The target, an Arm DNA-binding domain-containing protein from Bacteroidota: MKSNFHLLFYIRKQKNYKGSTMPIYMRITVNGKRADMSAGRDCDPTKWNSHSGRGIGTKEEIKALNNYLDSLQTKLQNAHYRA

The starting binder, an antibody Fv: VH: EVQLQESGPSLVKPSQTLSLTCSVTGDSVTSLVWSWIRKFPGNKLEYMGYILLPSFTVYHPSLKSRISITRDTSKNQYYLQLNSVTTEDTATYYCARTLDGYWGQGTSVTVSS VL: DIVLTQSPATLSVTPGDSVSLSCRASQSVYENLHWYQQKSHESPRLLIKYADERMSGIPSRFSGSGSGTDFTLSINSVETEDFGMYFCQQDKAFSPTFGGGTKLEIK

Computed backbone of the complex, before any changes:
Amino acid sequence: MKSNFHLLFYIRKQKNYKGSTMPIYMRITVNGKRADMSAGRDCDPTKWNSHSGRGIGTKEEIKALNNYLDSLQTKLQNAHYRA
Amino acid sequence: EVQLQESGPSLVKPSQTLSLTCSVTGDSVTSLVWSWIRKFPGNKLEYMGYILLPSFTVYHPSLKSRISITRDTSKNQYYLQLNSVTTEDTATYYCARTLDGYWGQGTSVTVSS
Amino acid sequence: DIVLTQSPATLSVTPGDSVSLSCRASQSVYENLHWYQQKSHESPRLLIKYADERMSGIPSRFSGSGSGTDFTLSINSVETEDFGMYFCQQDKAFSPTFGGGTKLEIK
């Protein structure tokens, strides 16, 4: 079995920024070691489900965001487990 | 303590491939993000790219057609390959885990006929 | 990619002066902006991550501020060991970029 791999998408809260969107980060954990980095997308925090790590709702922007995050998760999982 | 050490040629001819090795001790290259950065004459830094997982790499757009970053977990090393070099690739090359603040000492590479 | 413009290009000061170094991003990087110091013949040294989080072992005379597109590294009472290059770097984009650097030199 490959070592443990965990992926979390989260909004990185900004201390001083008051805009409507904030960056989505991904936290990748391999063997207890964390790496945090941009996931390459933004989201309005009021339209984000922190438990699921996905956008809330059925608008096309949210669907496109969630499809992107699903694809990115699959790519990262494949890059870890198929190596 | 994590340590990184670059190794490879100090002189490469134009049109050849530059190949560098980063040897890592104190942690496994299978975890976290491992980068290559270079400093040009004139003190300009370029973030060349990084490897996160065996087949997940990100490259600077200007290098995308000729750069490759790979790793070998059995040797705990990761590599830079830069094809078709020109004199503009003359630089000091660093391997790094940037957000933890771990850097190699750097290796000077000159591209010259 | 995201362009980071640092100013001034060179800053000449006397030890004991307080200085501010500017980094301006071509688009918002939120707080995903990091500061490095590089002295002659040394590797870059991470000073501050995420705009204002000073790294362990970095003297308190270094501080960072800003968000979005405008960022500042402040050095309160410059010491002789502080002379060298300073770079900002963003990782809001998948492809990170560095600024052009500011050289801090003795007057």

The site spans a helix running through L72 and H80, strands carrying Y25 and R34 to S38, and loops containing R12, K15, P23 and D42. Binder residues are marked HC (heavy chain) or LC (light chain), unmarked residues belong to the target, and numbering is sequential along each chain. Every structure and outcome here is a computed prediction, not a laboratory measurement. Each mutant is made from and compared with the working design, the best so far.

What follows from changing F to N at HC position 56? The mutant scores far below the starting design. HC F56 rests against L72, K75 and L76 on the helix, whereas asparagine cannot be placed with confidence. A small polar group probably suits this greasy surface poorly.

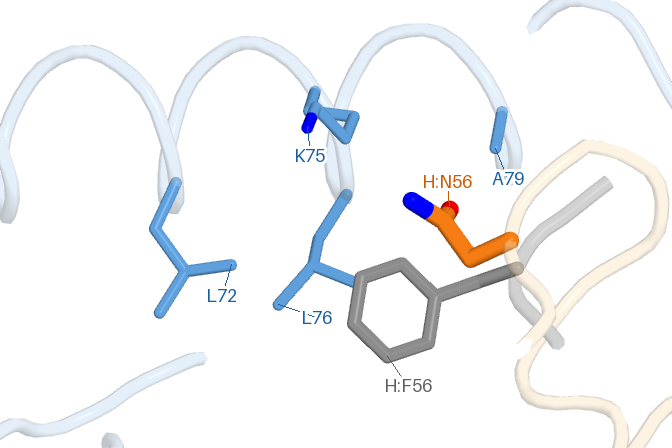
HC F56 (gray) changes to N (orange) beside target residues L72, K75, L76 and A79 (blue). Dashes in these pictures mark polar contacts in a single prediction; the text counts only contacts that most of the models share.

How does K to Y at LC position 92 fare? It is computed to be favorable and enters the working design. Tyrosine keeps the backbone hydrogen bond to S38, lies against P23, G40 and R41, and hydrogen bonds to D42. This broader contact plausibly explains the gain.

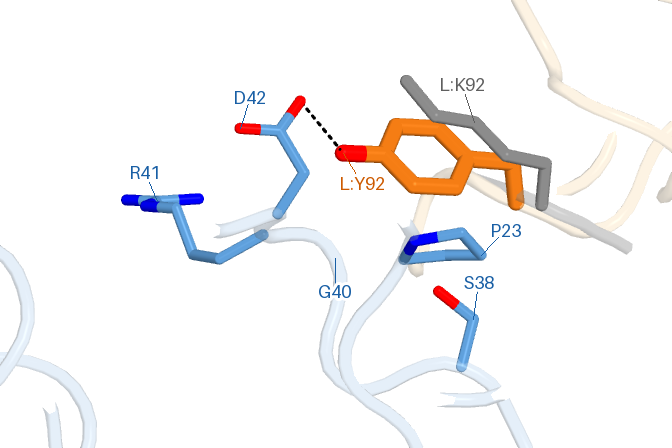
K to Y at LC position 92, with P23, S38, G40, R41 and D42.

What about Y to D at LC position 30? This scores below the working design. Tyrosine covers Y17, M22 and P23 and hydrogen bonds to T21 and D42. Aspartate retains only the P23 packing and brings a negative charge close to D42, so repulsion is a likely cost.

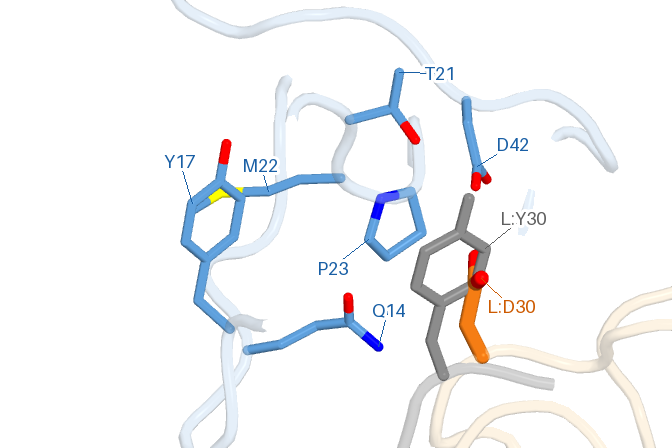
Y to D at LC position 30, with Y17, T21, M22, P23 and D42.

Suppose S to M at HC position 55, F to I at HC position 56 and F to V at LC position 94 come together: what happens? The combination is computed to be strongly unfavorable. HC M55 adds contact with A83, but HC I56 gives up L72 and K75 while gaining A79, and LC V94 loses M26 and L72. Uncovering L72 from both sides may matter, though no substitution is isolated.

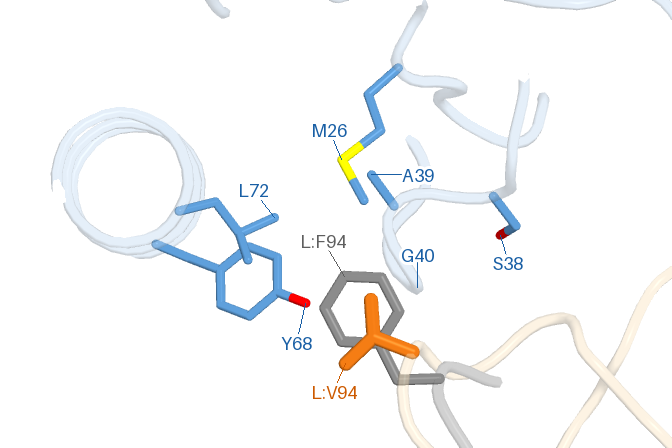
F to V at LC position 94, with M26, A39 and L72.

Where does N to Y at LC position 32 land? It scores below the working design. The ring reaches P23, Y25 and S38 but sacrifices asparagine's hydrogen bond to Y25. Neighboring LC E31 also loses hydrogen bonds to Q14 and K15, suggesting that the added bulk disturbs this loop.

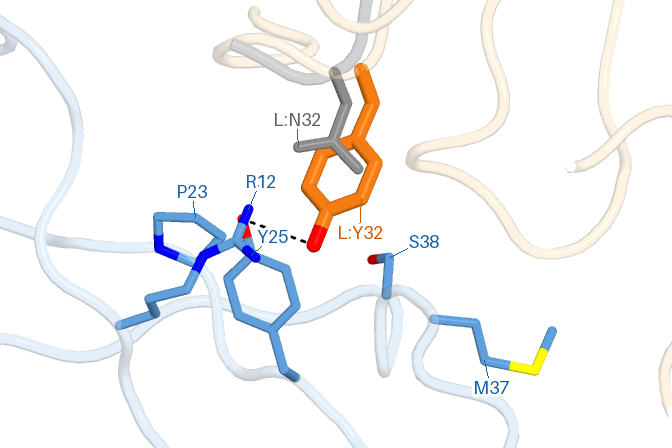
N to Y at LC position 32, with P23, Y25 and S38.

What is the joint effect of T to S at HC position 30, L to Q at HC position 99 and Y to D at LC position 50? The mutant scores above the working design, and all three substitutions carry forward. HC S30 only grazes V30 and N31, while HC Q99 turns a marginal contact with D36 into a hydrogen bond to its backbone. LC D50 forms a salt bridge with R12, where tyrosine merely packed. Both new polar links could contribute, but their shares cannot be separated.

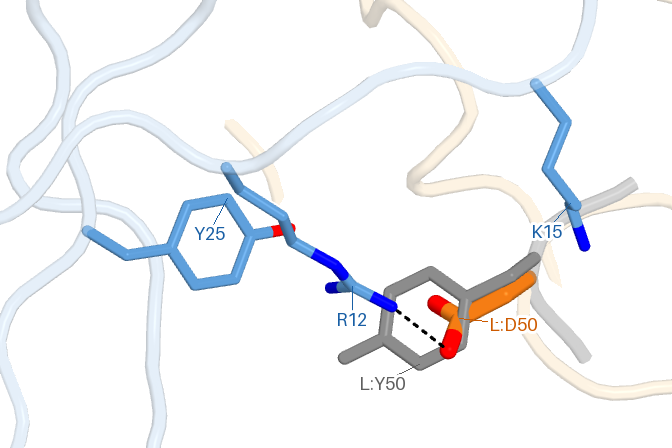
Y to D at LC position 50, with R12, K15 and Y25.

Does D to E at LC position 50 make a difference? It scores about level, so aspartate stays. The longer glutamate keeps the charge but loses the salt bridge, just brushing R12, K15 and Y25. That bridge may therefore be dispensable.

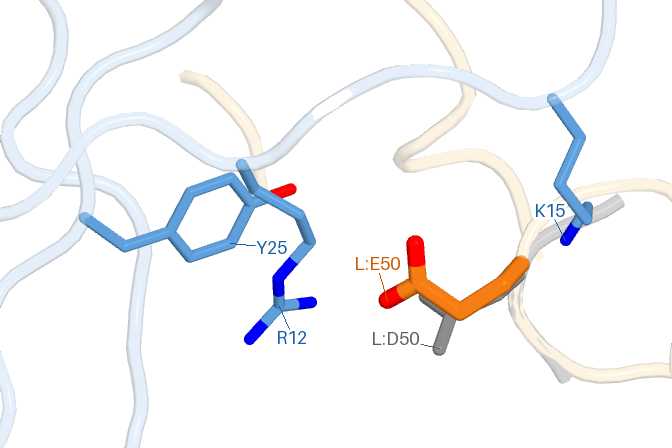
D to E at LC position 50, with R12, K15 and Y25.

How do S to R at HC position 31, S to V at LC position 28 and Y to P at LC position 92 perform together? They are computed to be unfavorable. LC V28 settles against Y17, but HC R31 loses serine's hydrogen bond to the V30 backbone. LC P92 preserves the S38 bond while abandoning P23 and G40. Either loss could outweigh the new packing.

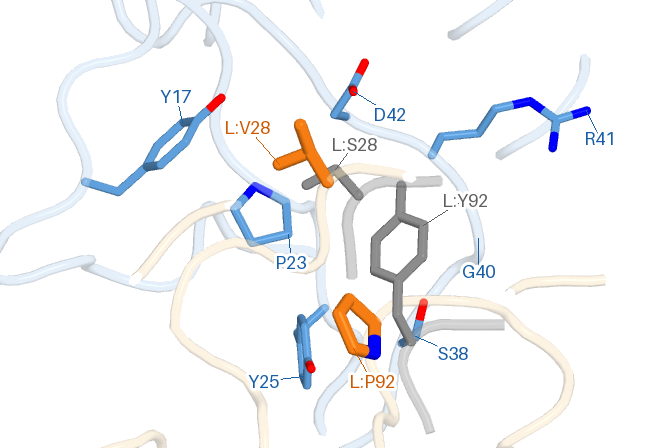
Y to P at LC position 92 and S to V at LC position 28, with Y17, P23, S38 and G40.

What does F to L at LC position 94 do? It scores above the working design and is kept. Leucine stays against A39 but lacks the ring's reach to M26 and L72, while LC Y92 gains a hydrogen bond between its backbone and that of G40. A smaller side chain may let the loop settle. However, that bond also appears in the far poorer mutant containing LC V94, so the contacts explain the gain only partly.

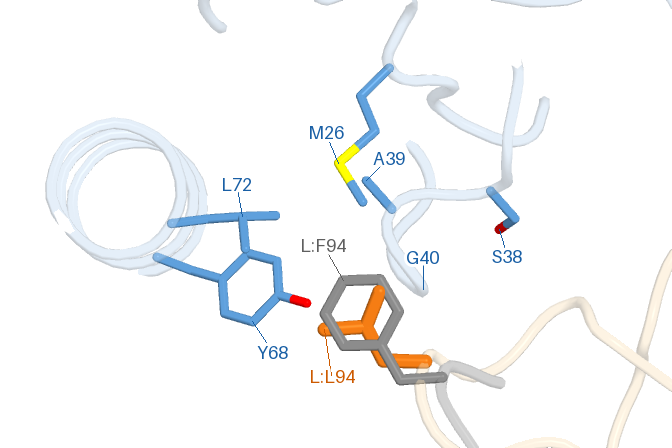
F to L at LC position 94, with M26, A39, G40 and L72.

What comes of L to N at HC position 32, L to F at HC position 53 and L to Q at LC position 94? This mutant scores below the working design. HC N32 lets go of A35, and HC F53 leaves F5, L76, A79 and H80 for V30 and A35. LC Q94 trades A39 for faint contact with Y68 and L72. Lost hydrophobic packing at several places is a reasonable explanation.

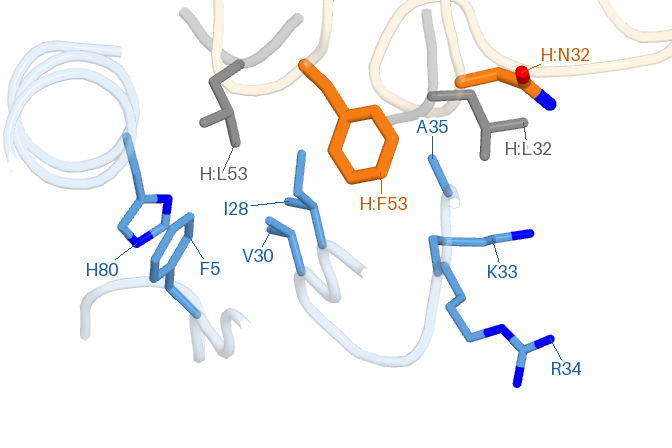
L to F at HC position 53 and L to N at HC position 32, with F5, V30, A35 and H80.

How does S to H at HC position 30 compare? It is computed to be roughly neutral and is not kept. Histidine, like serine, only skims V30 and N31, as expected at the rim of an interface.

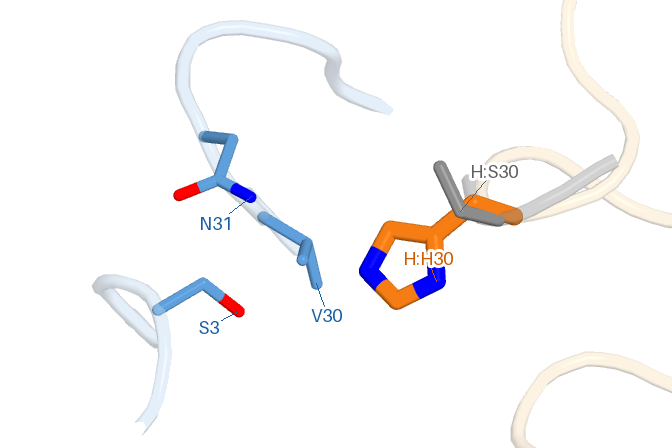
S to H at HC position 30, with S3, V30 and N31.

What if the LC takes Y to R at position 30, Y to K at position 92 and L to F at position 94? The result scores far below the working design. Both basic side chains form salt bridges with D42, yet LC R30 loses Q14, Y17 and M22, and LC K92 loses G40 and R41. LC F94 regains M26 and L72. Two favorable substitutions are undone here, and the new charge pairs apparently cannot compensate.

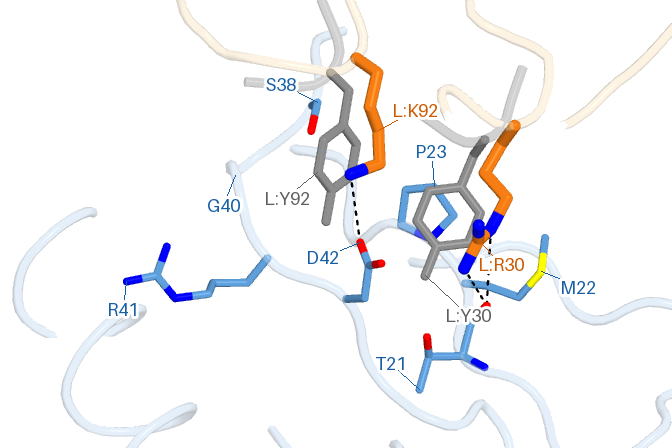
Y to R at LC position 30 and Y to K at LC position 92, with T21, P23, G40 and D42.

Where do L to F at HC position 53, S to Y at HC position 55 and N to F at LC position 32 leave the binder? It scores about the same, and none is adopted. HC F53 moves off the helix to V30 and K33, HC Y55 exchanges A79 for A83, and LC F32 replaces the Y25 hydrogen bond with packing against P23, Y25 and S38. Gains and losses may cancel.

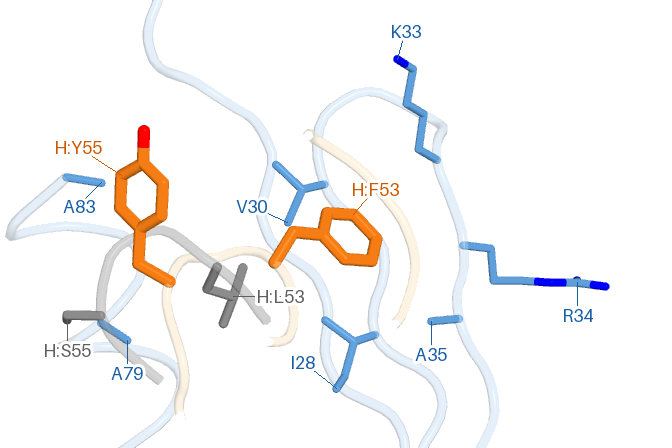
L to F at HC position 53 and S to Y at HC position 55, with V30, K33, A79 and A83.

What results from S to Y at HC position 31, Y to D at HC position 50 and Y to E at LC position 92? Together they are computed to be highly unfavorable. HC Y31 adds contact with V30, but HC D50 no longer reaches M37, and LC E92 retains only its backbone bond to S38. Swapping two packed rings for acids probably costs too much, though the blame cannot be divided.

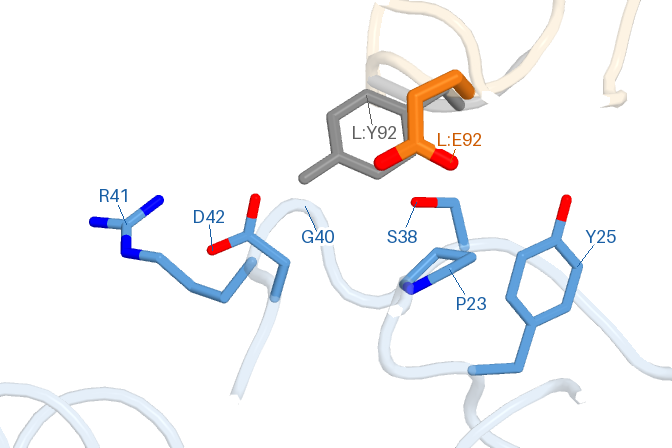
Y to E at LC position 92, with P23, S38, G40, R41 and D42.

And P to G at HC position 54 with Y to N at LC position 30 and Y to K at LC position 92? The mutant scores roughly even with the working design, which stands. LC N30 touches only P23, while LC K92 keeps S38 and G40, loses P23 and R41, and pairs with D42. HC G54 trades proline's A83 contact for a backbone-to-backbone hydrogen bond with A79. The new links may compensate, but the contacts do not fully explain how both tyrosines can be spared.

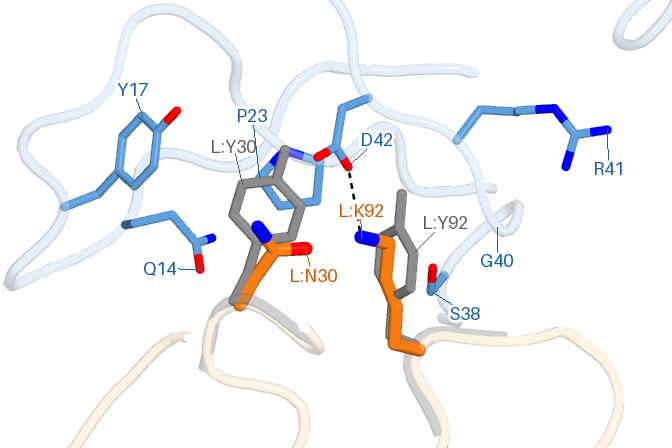
Y to K at LC position 92 and Y to N at LC position 30, with P23, S38, G40 and D42.

What is the effect of S to Q at HC position 30? It is computed to be about neutral, so serine remains. Glutamine makes no lasting contact, and serine's light touch on V30 and N31 seems to matter little.

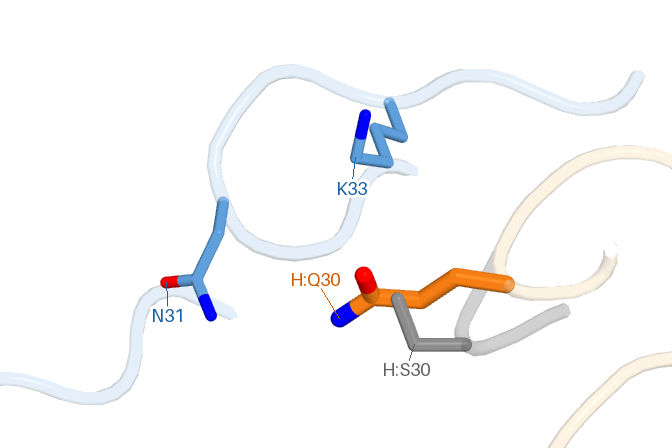
S to Q at HC position 30, with N31 and K33.

The best design overall scores far above the start and has a confidently predicted interface. It differs by carrying HC S30, HC Q99, LC D50, LC Y92 and LC L94.

Its sequence: VH: EVQLQESGPSLVKPSQTLSLTCSVTGDSVSSLVWSWIRKFPGNKLEYMGYILLPSFTVYHPSLKSRISITRDTSKNQYYLQLNSVTTEDTATYYCARTQDGYWGQGTSVTVSS VL: DIVLTQSPATLSVTPGDSVSLSCRASQSVYENLHWYQQKSHESPRLLIKDADERMSGIPSRFSGSGSGTDFTLSINSVETEDFGMYFCQQDYALSPTFGGGTKLEIK

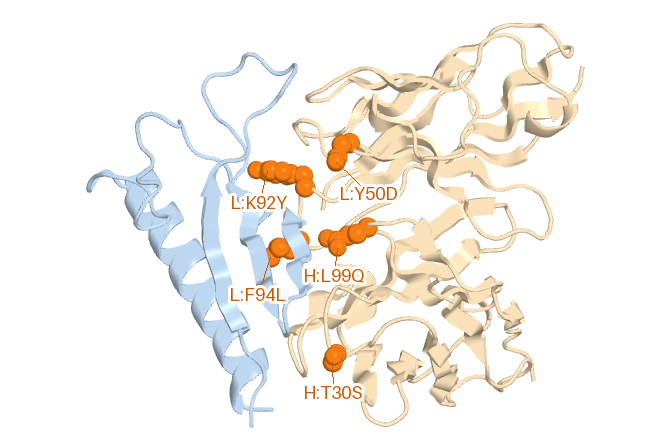
The final complex, with the target pale blue, the binder pale orange and side chains that differ from the start as orange spheres.

Against this target, the predictions favor hydrophobic cover for the helix from HC F56 and HC L53, with HC Y50 and HC L32 on the strands. On the loop side they favor tyrosine at LC position 92 along S38 to R41, leucine over phenylalanine at LC position 94, and asparagine over tyrosine at LC position 32. LC Y30 makes broad contact around P23 and D42, although one combination replaces it and LC Y92 without clear cost. An acid at LC position 50 near R12 and glutamine at HC position 99 near D36 are supported as part of a group, while HC position 30 tolerates varied polar side chains. The predictions argue against asparagine at HC position 56, aspartate at LC position 30, and assuming that an added salt bridge will repay lost packing.